Biochemist: The target is a limonene-1,2-epoxide hydrolase domain-containing protein from Mycobacteriaceae, possibly just one domain of it, and the binder is a nanobody.

Target: MKPIEGIDGIRAIFRAFLDAFSYAKLDVVTLAAEPGLVLAERIDYFTMNDGRKVELPVTGVFVVKNGEITRFTDYFDLADFERQSGFKL

Starting nanobody: QVQLQESGGGLVQAGESLRLSCAASGGKFKIAVSGWFRQAPGKEREFVASINWNGRPGYAMDFVKGRFTISRDNSKNTLYLQMNSLKPEDTAVYYCAALVLDKDGTIAEWSLYWGQGTQVTVSS

Folding the sequences together gives this model.
């Protein structure tokens, strides 16, 4: 299965969203999966261009079809993200 | 749920231009980032360009740089891709994608949606 290049394009969209982050990493805490569906509890790490470090617990739901992620949804604490990042959503 | 509908594809000659549109509908939503992907026959879907919610172009692949321009009309919830100087290798199905923010109290939800695609065919 080779969805990685499509996923890299999706990651580029997310990087453009922050517009100013220079580093991103994630640690998977809990993973549950079945055909076509992945749930991942993780901690996402960003370093904003102004030096702010963001450590954000996120739970995601990923729908996979034909080896590609066709939809995903991330759930996270909005106030926590805004406080750490300085962004207002 | 958010629905994305592409339009503006078609058959054109090399060197010509097309403008693709992607209309978003489906209730109350805020599009945080949107972009275009394309898929040629026998190839994997590849990223083309994105635009963030402040209206600045986000990221664009080298193979289209200088030829394609992404833009957004927030009053119409519509994303555009202006494609100039088209080449036969630009032939593909073009898909729009949007990262949609939905928030309810203290919990935020980011969802990625895809359109159905519009065919662009460039003949020599």
């Amino acid at each position: 299965m080779k969805p990685i290049e499509g996923i890299d394009g999706i990651r580029a969209i997310f990087r453009a969203f922050l517009d100013a982050f220079s580093y991103a990493k994630l640690d998977v805490v809990t993973l549950a999966a079945e055909p076509g569906l992945v749930l991942a509890e993780r901690i996402d790490y960003f370093t904003m261009n102004d030096g702010r470090k963001v450590e954000l617990p996120v739970t995601g739901v990923f729908v996979v079809k034909n080896g590609e992620i066709t939809r995903f949804t991330d759930y996270f604490d909005l106030a926590d993200f805004e406080r750490q990042s300085g962004f207002k959503l | 749920q958010v629905q994305l509908q592409e339009s503006g594809g078609g058959l054109v000659q090399a060197g010509e231009s097309l403008r693709l549109s992607c209309a978003a509908s489906g209730g109350k939503f805020k599009i945080a980032v949107s972009g275009w992907f394309r898929q040629a026959p026998g190839k994997e879907r590849e990223f083309v360009a994105s635009i963030n919610w402040n209206g600045r172009p986000g990221y664009a692949m080298d193979f289209v740089k200088g030829r394609f321009t992404i833009s957004r009309d927030n009053s119409k919830n519509t994303l555009y891709l202006q494609m100039n100087s088209l080449k036969p290798e630009d032939t593909a199905v073009y898909y729009c994608a949007a990262l949609v923010l939905d928030k309810d109290g203290t919990i935020a939800e980011w969802s990625l949606y895809w359109g159905q695609g519009t065919q662009v065919t460039v003949s020599s």

How does the starting design sit?

Structural biologist: Every structure and outcome here is computed by a predictive model, not measured. Numbering runs sequentially along each chain, without an antibody scheme.

The nanobody's CDR3 lies along a target strand. Its T106, A108, W110 and L112 form backbone hydrogen bonds with target L78, F76, D74 and F72, respectively. On a target helix, I13, F14 and F17 meet binder F37, L99 and V33. Binder L101 and K103 reach target L89, at the chain's end.

Biochemist: What does K103R do in CDR3?

Structural biologist: The predicted effect is neutral, so the starting design remains the running best. Like lysine, arginine is long and positively charged, and it still rests against target L78 and hydrogen-bonds to the L89 backbone. Elsewhere, binder L99 loses touch with target F14.

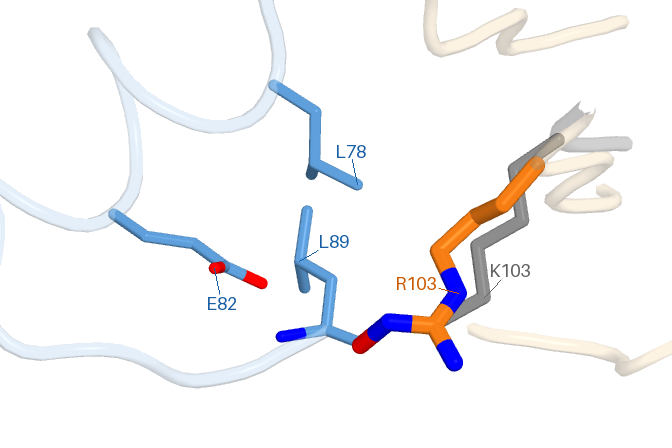
K103R beside target L78, E82 and L89, with the old side chain gray, the new one orange and target residues blue. The close-ups each come from a single predicted structure, whose polar contacts are dashed; the discussion ignores those that don't recur across predictions.

Biochemist: And S111Y, also in CDR3?

Structural biologist: Its predicted effect is negative, and it is dropped. Serine hydrogen-bonds to target T73, whereas the tyrosine mutant cannot be placed reliably on the target. A rigid aromatic ring may fit poorly beside the paired strands.

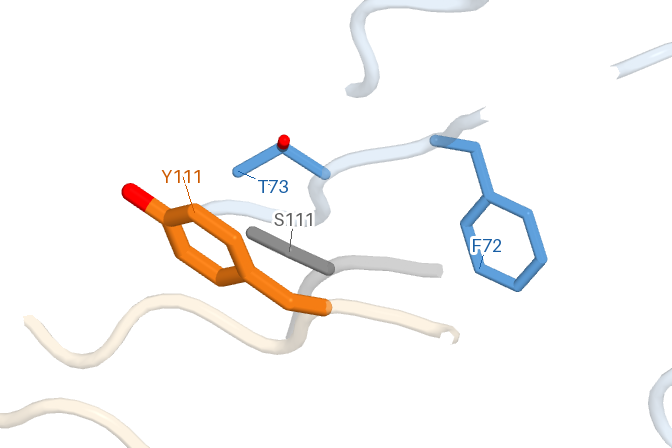
S111Y with target F72 and T73.

Biochemist: What about W53G in CDR2?

Structural biologist: The prediction is essentially unchanged, as is the running best. Tryptophan only grazes target L89, and glycine makes no lasting contact. In this pose the large ring apparently contributes little.

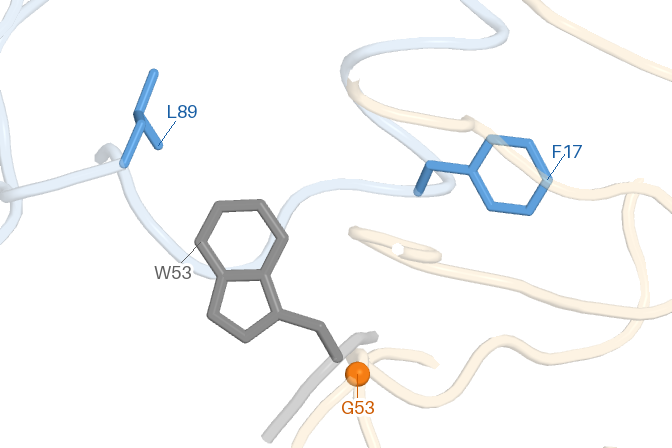
W53G near target F17 and L89.

Biochemist: How does A108G in CDR3 fare?

Structural biologist: The predicted effect is strongly positive, and this mutant becomes the running best. Glycine keeps the backbone hydrogen bond to target F76 but gives up alanine's packing against F76 and L78. The pose shifts: binder K30 reaches target F87 and the K88 backbone, and binder W53 meets target N49. Binder L99, E109 and W110 lose contact with target F14, T73 and L89, respectively. Removing the methyl group probably lets the loop settle more comfortably against the strand.

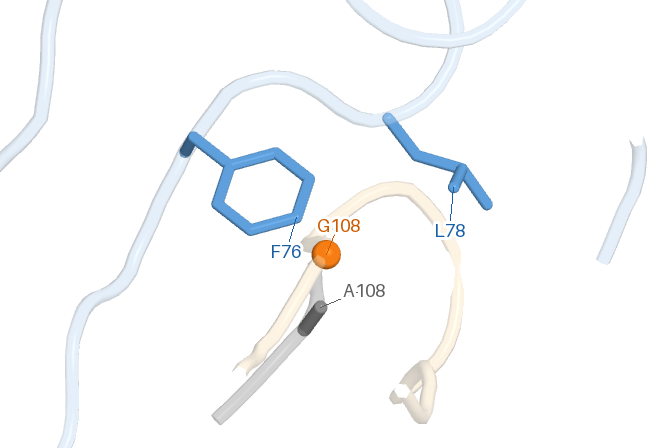
A108G with target F76 and L78.

Biochemist: And G108M at that same position?

Structural biologist: It has a large negative predicted effect, so glycine stays. Where glycine pairs with the backbone of target F76, methionine leaves the model without a dependable arrangement. That suggests there is little room for a side chain.

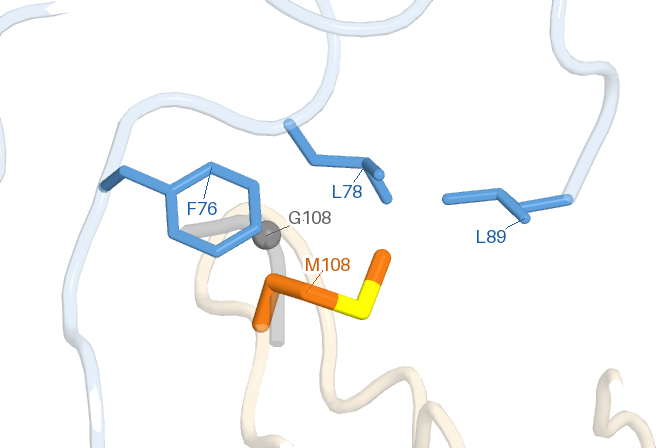
G108M among target F76, L78 and L89.

Biochemist: What happens with K30L/L99R/L101E/W110Y, across CDR1 and CDR3?

Structural biologist: The predicted effect is strongly negative, and none is kept. In the running best, binder L99 lies against target F17, F21 and F72, and binder L101 against F81, F87 and L89. Binder K30 touches target F87 and K88, and W110 touches F46 and F76. The mutant has no convincing placement. Putting charges on such oily surfaces is a plausible cause, though no replacement is isolated.

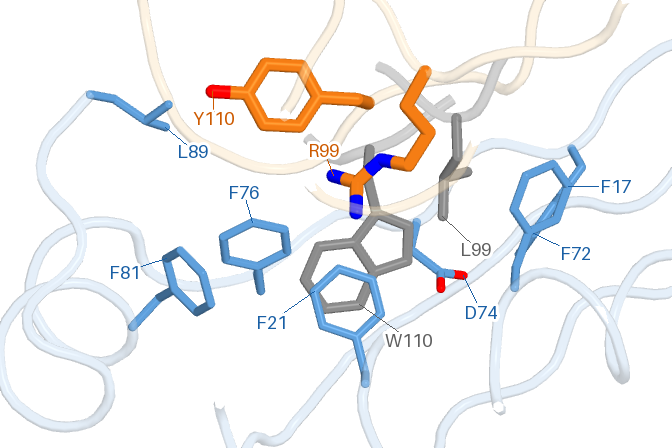
W110Y and L99R laid onto the earlier design's pose, with target F17, F21, F72, D74, F76, F81 and L89.

Biochemist: How about N52V/L101A, in CDR2 and CDR3?

Structural biologist: Together they are predicted to be neutral, leaving the running best in place. Valine touches target A20 just as asparagine does. Alanine retains target L89 but falls short of F81 and F87, so leucine's full reach seems dispensable in this combination.

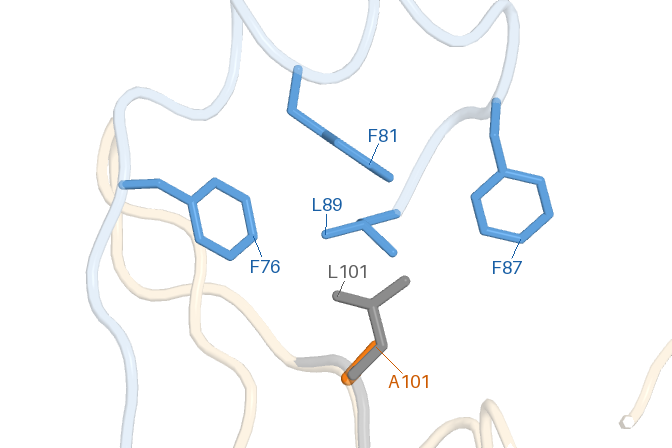
L101A with target F76, F81, F87 and L89.

Biochemist: And S50H/W53F/D102E/S111L, in those same loops?

Structural biologist: No appreciable effect is predicted, and they are not carried forward. Histidine hydrogen-bonds to target D19 and the backbone of A16, which serine only brushes. Phenylalanine trades target N49 for the hydrophobic F21, M48 and F87. Position 102 still only skims target L89, while leucine replaces the hydrogen bond to T73 with packing. Binder K103 loses its hydrogen bond to target L89, so gains and losses may cancel.

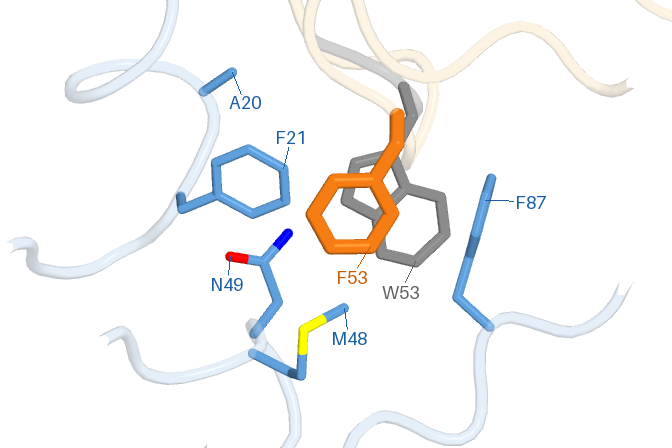
W53F with target A20, F21, M48, N49 and F87.

Biochemist: What does S34Q/N52L/L101I do, with a replacement in each CDR?

Structural biologist: The predicted effect is negative, so the running best stands. Glutamine loses serine's faint contact with target F17, leucine keeps A20, and isoleucine holds F87 and L89 but misses F81. Since alanine at 101 also misses F81 in a neutral mutant, that loss alone is a poor explanation.

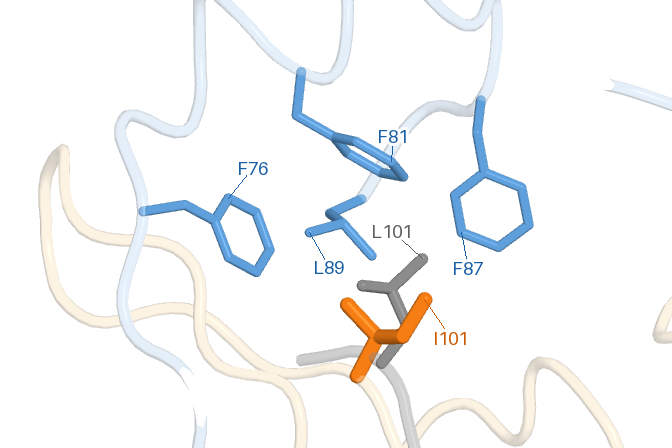
L101I with target F76, F81, F87 and L89.

Biochemist: And V33E/L101I, in CDR1 and CDR3?

Structural biologist: This pair has a negative predicted effect and is set aside. Valine lies against target F17, A20 and F21. Glutamate instead touches A16 and F17 and hydrogen-bonds to the F17 backbone, while isoleucine retains only target L89. A charge on this hydrophobic helix face may be costly, but isoleucine's branched shape could also matter.

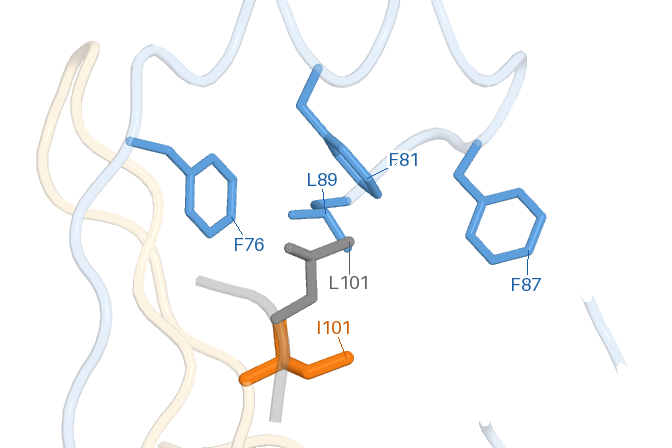
L101I beside target F76, F81, F87 and L89.

Biochemist: What about the CDR3 neighbors E109I/W110A?

Structural biologist: Their predicted effect is positive, making this the running best. Isoleucine takes over glutamate's contact with target Y75. Alanine gives up tryptophan's packing on target F46 and F76 but keeps the backbone bond to D74. Binder S111 loses its hydrogen bond to target T73. Isoleucine favors strands and suits an aromatic neighbor, and alanine might relieve crowding, but their contributions cannot be separated.

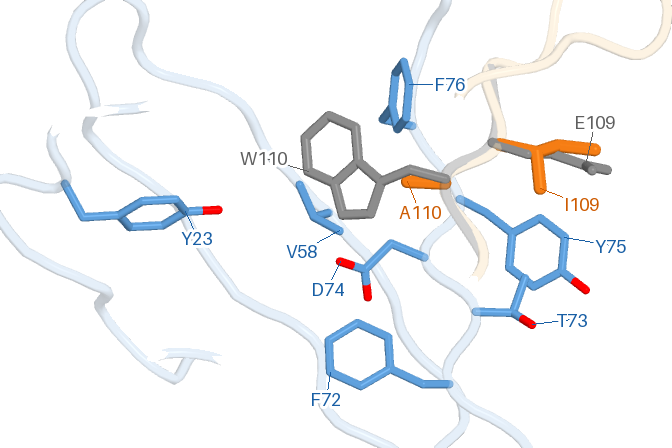
W110A and E109I with target Y23, V58 and F72 through F76.

Biochemist: How does W53F/P57K/I107V/A110S fare, in CDR2 and CDR3?

Structural biologist: The effect is predicted to be negative, and all are discarded. Binder W53 now lies against target F21, M48 and F87, and phenylalanine keeps only F87. Position 57 stays clear of the target, valine preserves the contact with Y75, and serine preserves the backbone bond to D74. Binder N52 also leaves target A20. Thinner CDR2 packing could be responsible, as could a polar group at 110.

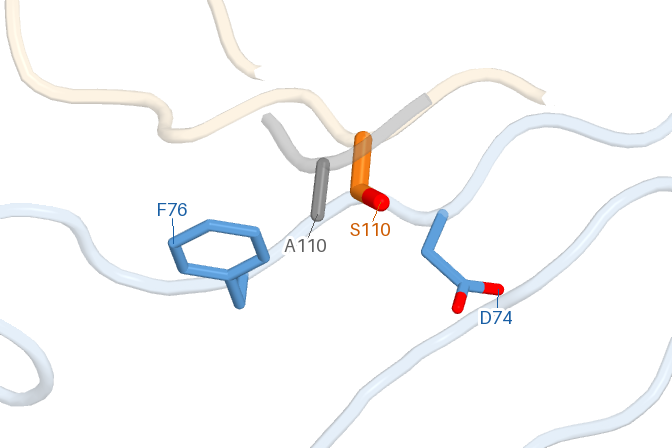
A110S with target D74 and F76.

Biochemist: And V33F/G35H/G108R, in CDR1 and CDR3?

Structural biologist: A strongly negative effect is predicted, so the running best is unchanged. Binder V33 sits against target F17 and A20, G35 grazes F17, and G108 pairs with F76. With all of them enlarged, no trustworthy pose emerges. Crowding at 108 would agree with the methionine result, though the CDR1 replacements may add to it.

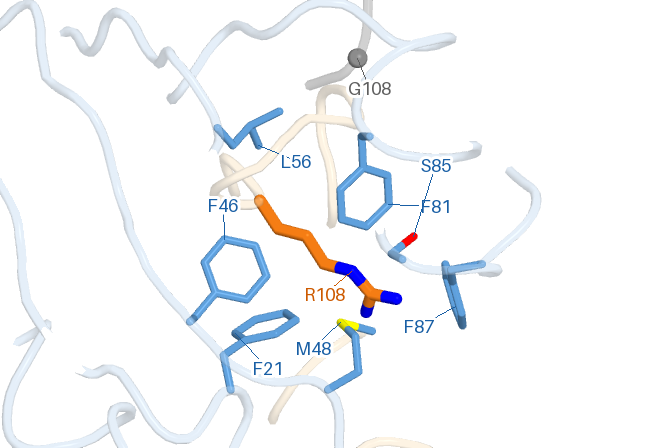
G108R laid onto the earlier design's pose, with target F21, F46, M48, L56, F81, S85 and F87.

Biochemist: What of S34P/T106I/G108L, again in CDR1 and CDR3?

Structural biologist: The predicted effect is large and negative, and nothing is retained. Binder S34 has no stable target contact, while T106 and G108 pair with the backbone of target L78 and F76. The mutant's position on the target is uncertain. Leucine may crowd the strand, and proline could distort the nanobody itself.

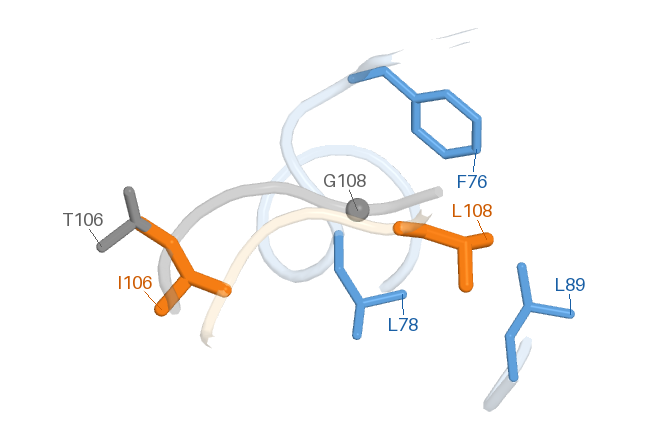
G108L and T106I with target F76, L78 and L89.

Biochemist: What does A32L do in CDR1?

Structural biologist: It is neutral in the prediction and is not adopted here. Alanine hardly reaches target F21, whereas leucine settles against F21 and F87. Binder K30 gains target L89, but binder W53 loses F21, so leucine may largely be taking over a neighbor's contact.

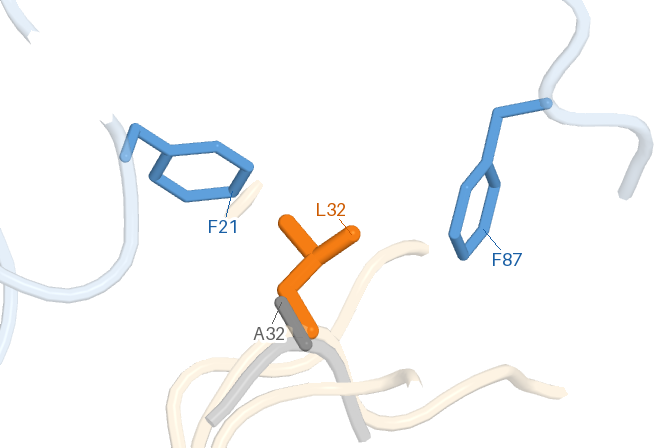
A32L with target F21 and F87.

Biochemist: And S34D/K103Y/G108P, in CDR1 and CDR3?

Structural biologist: The predicted effect is strongly negative, and the running best holds. Binder S34 is off the interface, K103 touches target L78 and L89, and G108 bonds to F76. The model finds no reliable placement for the mutant. Proline lacks a backbone NH and restricts the chain, which probably disrupts strand pairing, although the other replacements could contribute.

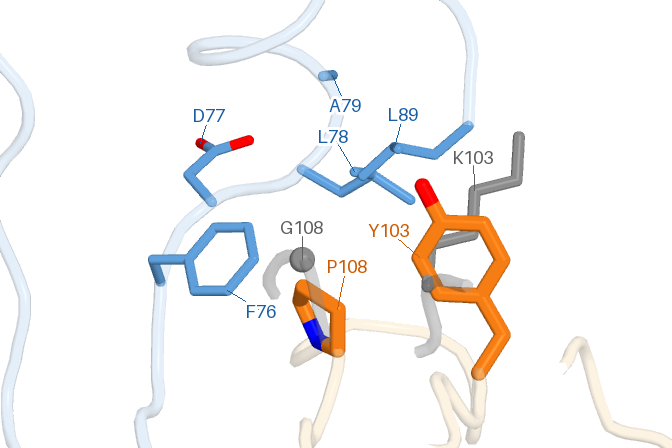
G108P and K103Y with target F76 through A79 and L89.

Biochemist: How about A32L/V33A/W53F/T106R, spanning all the CDRs?

Structural biologist: This mutant has a positive predicted effect and becomes the running best. The pose shifts, with leucine against target F17 and F87, and alanine against I13 and F17 instead of valine's F17 and A20. Phenylalanine leaves target M48, keeps F21 and F87, and adds F17 and A20. Arginine maintains the backbone bond to target L78. Binder N52 gains a hydrogen bond to the target A16 backbone, and framework F37 and F47 move to target G9 and A12. Since A32L alone is neutral and W53F appears in mutants that bring no gain, the benefit may depend on the combination reseating the nanobody on the helix.

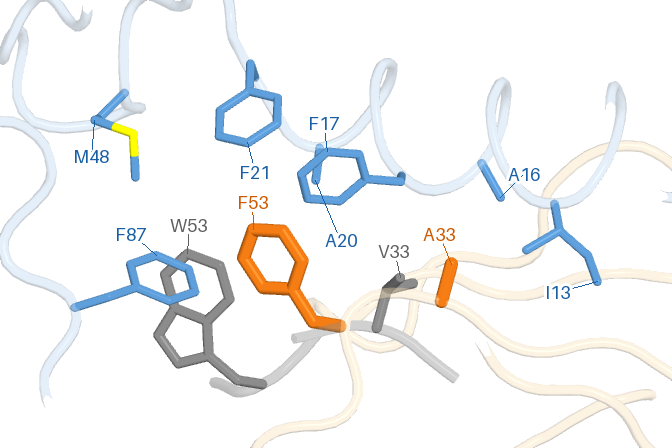
W53F and V33A with target I13, A16, F17, A20, F21, M48 and F87.

Biochemist: And N54L/G58R/K103R, in CDR2 and CDR3?

Structural biologist: The predicted effect is positive, and the running best takes all three. Leucine exchanges asparagine's hydrogen bond to the target A20 backbone for packing on A20 and F87. Where glycine has no steady contact, R58 lies along target R15 and forms a salt bridge with D19. Binder R103 keeps target L78, releases L89 and forms a salt bridge with E82. Pairing with these acidic residues plausibly helps, but K103R alone is neutral in the starting design, and no single replacement can take the credit.

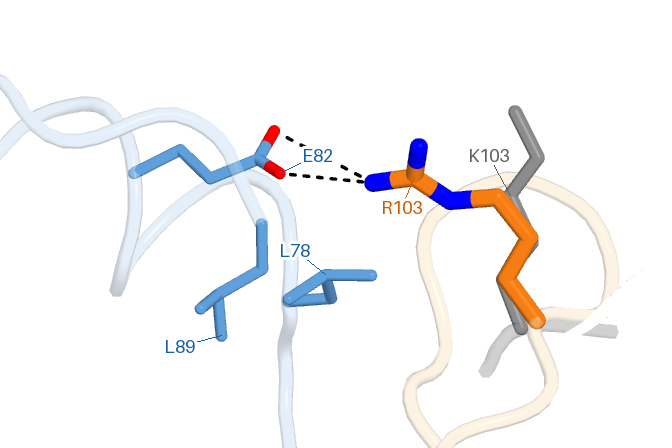
K103R with target L78, E82 and L89.

Biochemist: What happens with S34H/I109L, in CDR1 and CDR3?

Structural biologist: Here the predicted effect is negative, and neither is kept. Histidine, like serine, only brushes target I13. Leucine keeps target Y75 and adds T73, and binder R45 gains target E5, but binder R106 loses a backbone bond to target A79. Strand pairing may suffer, although the contacts do not clearly explain the result.

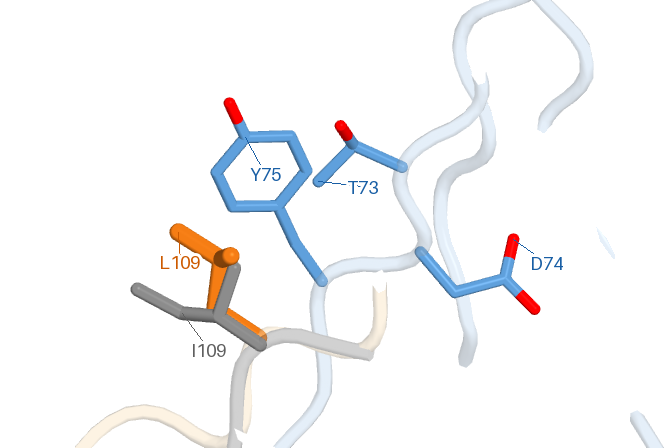
I109L with target T73, D74 and Y75.

Biochemist: Which design is best overall?

Structural biologist: The one carrying A32L/V33A/W53F/N54L/G58R/K103R/T106R/A108G/E109I/W110A. Its predicted effect relative to the start is strongly positive, and its interface is modelled with confidence.

Final nanobody: QVQLQESGGGLVQAGESLRLSCAASGGKFKILASGWFRQAPGKEREFVASINFLGRPRYAMDFVKGRFTISRDNSKNTLYLQMNSLKPEDTAVYYCAALVLDRDGRIGIASLYWGQGTQVTVSS

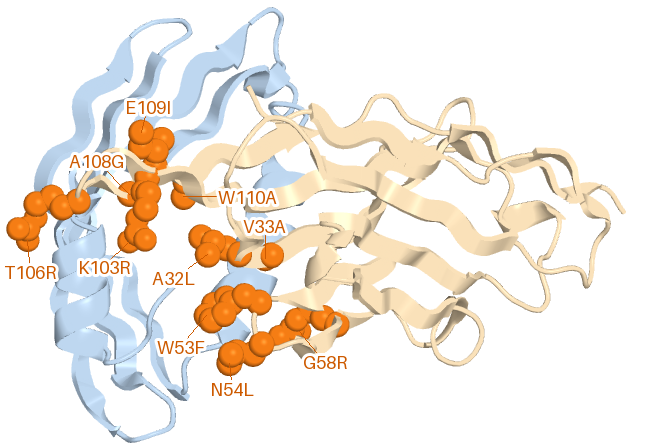
The whole final complex, with the target pale blue, the binder pale orange and side chains that differ from the start as orange spheres.

Biochemist: What does this target want from a binder?

Structural biologist: The predictions favor a CDR3 that pairs its backbone with the target from F72 to A79, through binder positions 106, 108, 110 and 112. Glycine at 108 is the clearest preference. Isoleucine at 109, against target Y75, and alanine at 110 are favored as a pair.

Around that strand, they favor hydrophobic side chains. Binder L32, A33, F53, L54, L99 and L101 collectively cover target F14, F17, A20, F76, F87 and L89, while F37, F47 and L112 meet the helix around A12 and I13. At the edges, binder arginines 58, 103 and 106 pair with target D19, E82 and D77, though their support comes from combined replacements.

The predictions argue against a bulky residue at binder 108 and tyrosine at 111. Less certainly, because they appear only in combinations, they disfavor proline at 108, charges at 33, 99 or 101, isoleucine at 101 and replacements of S34.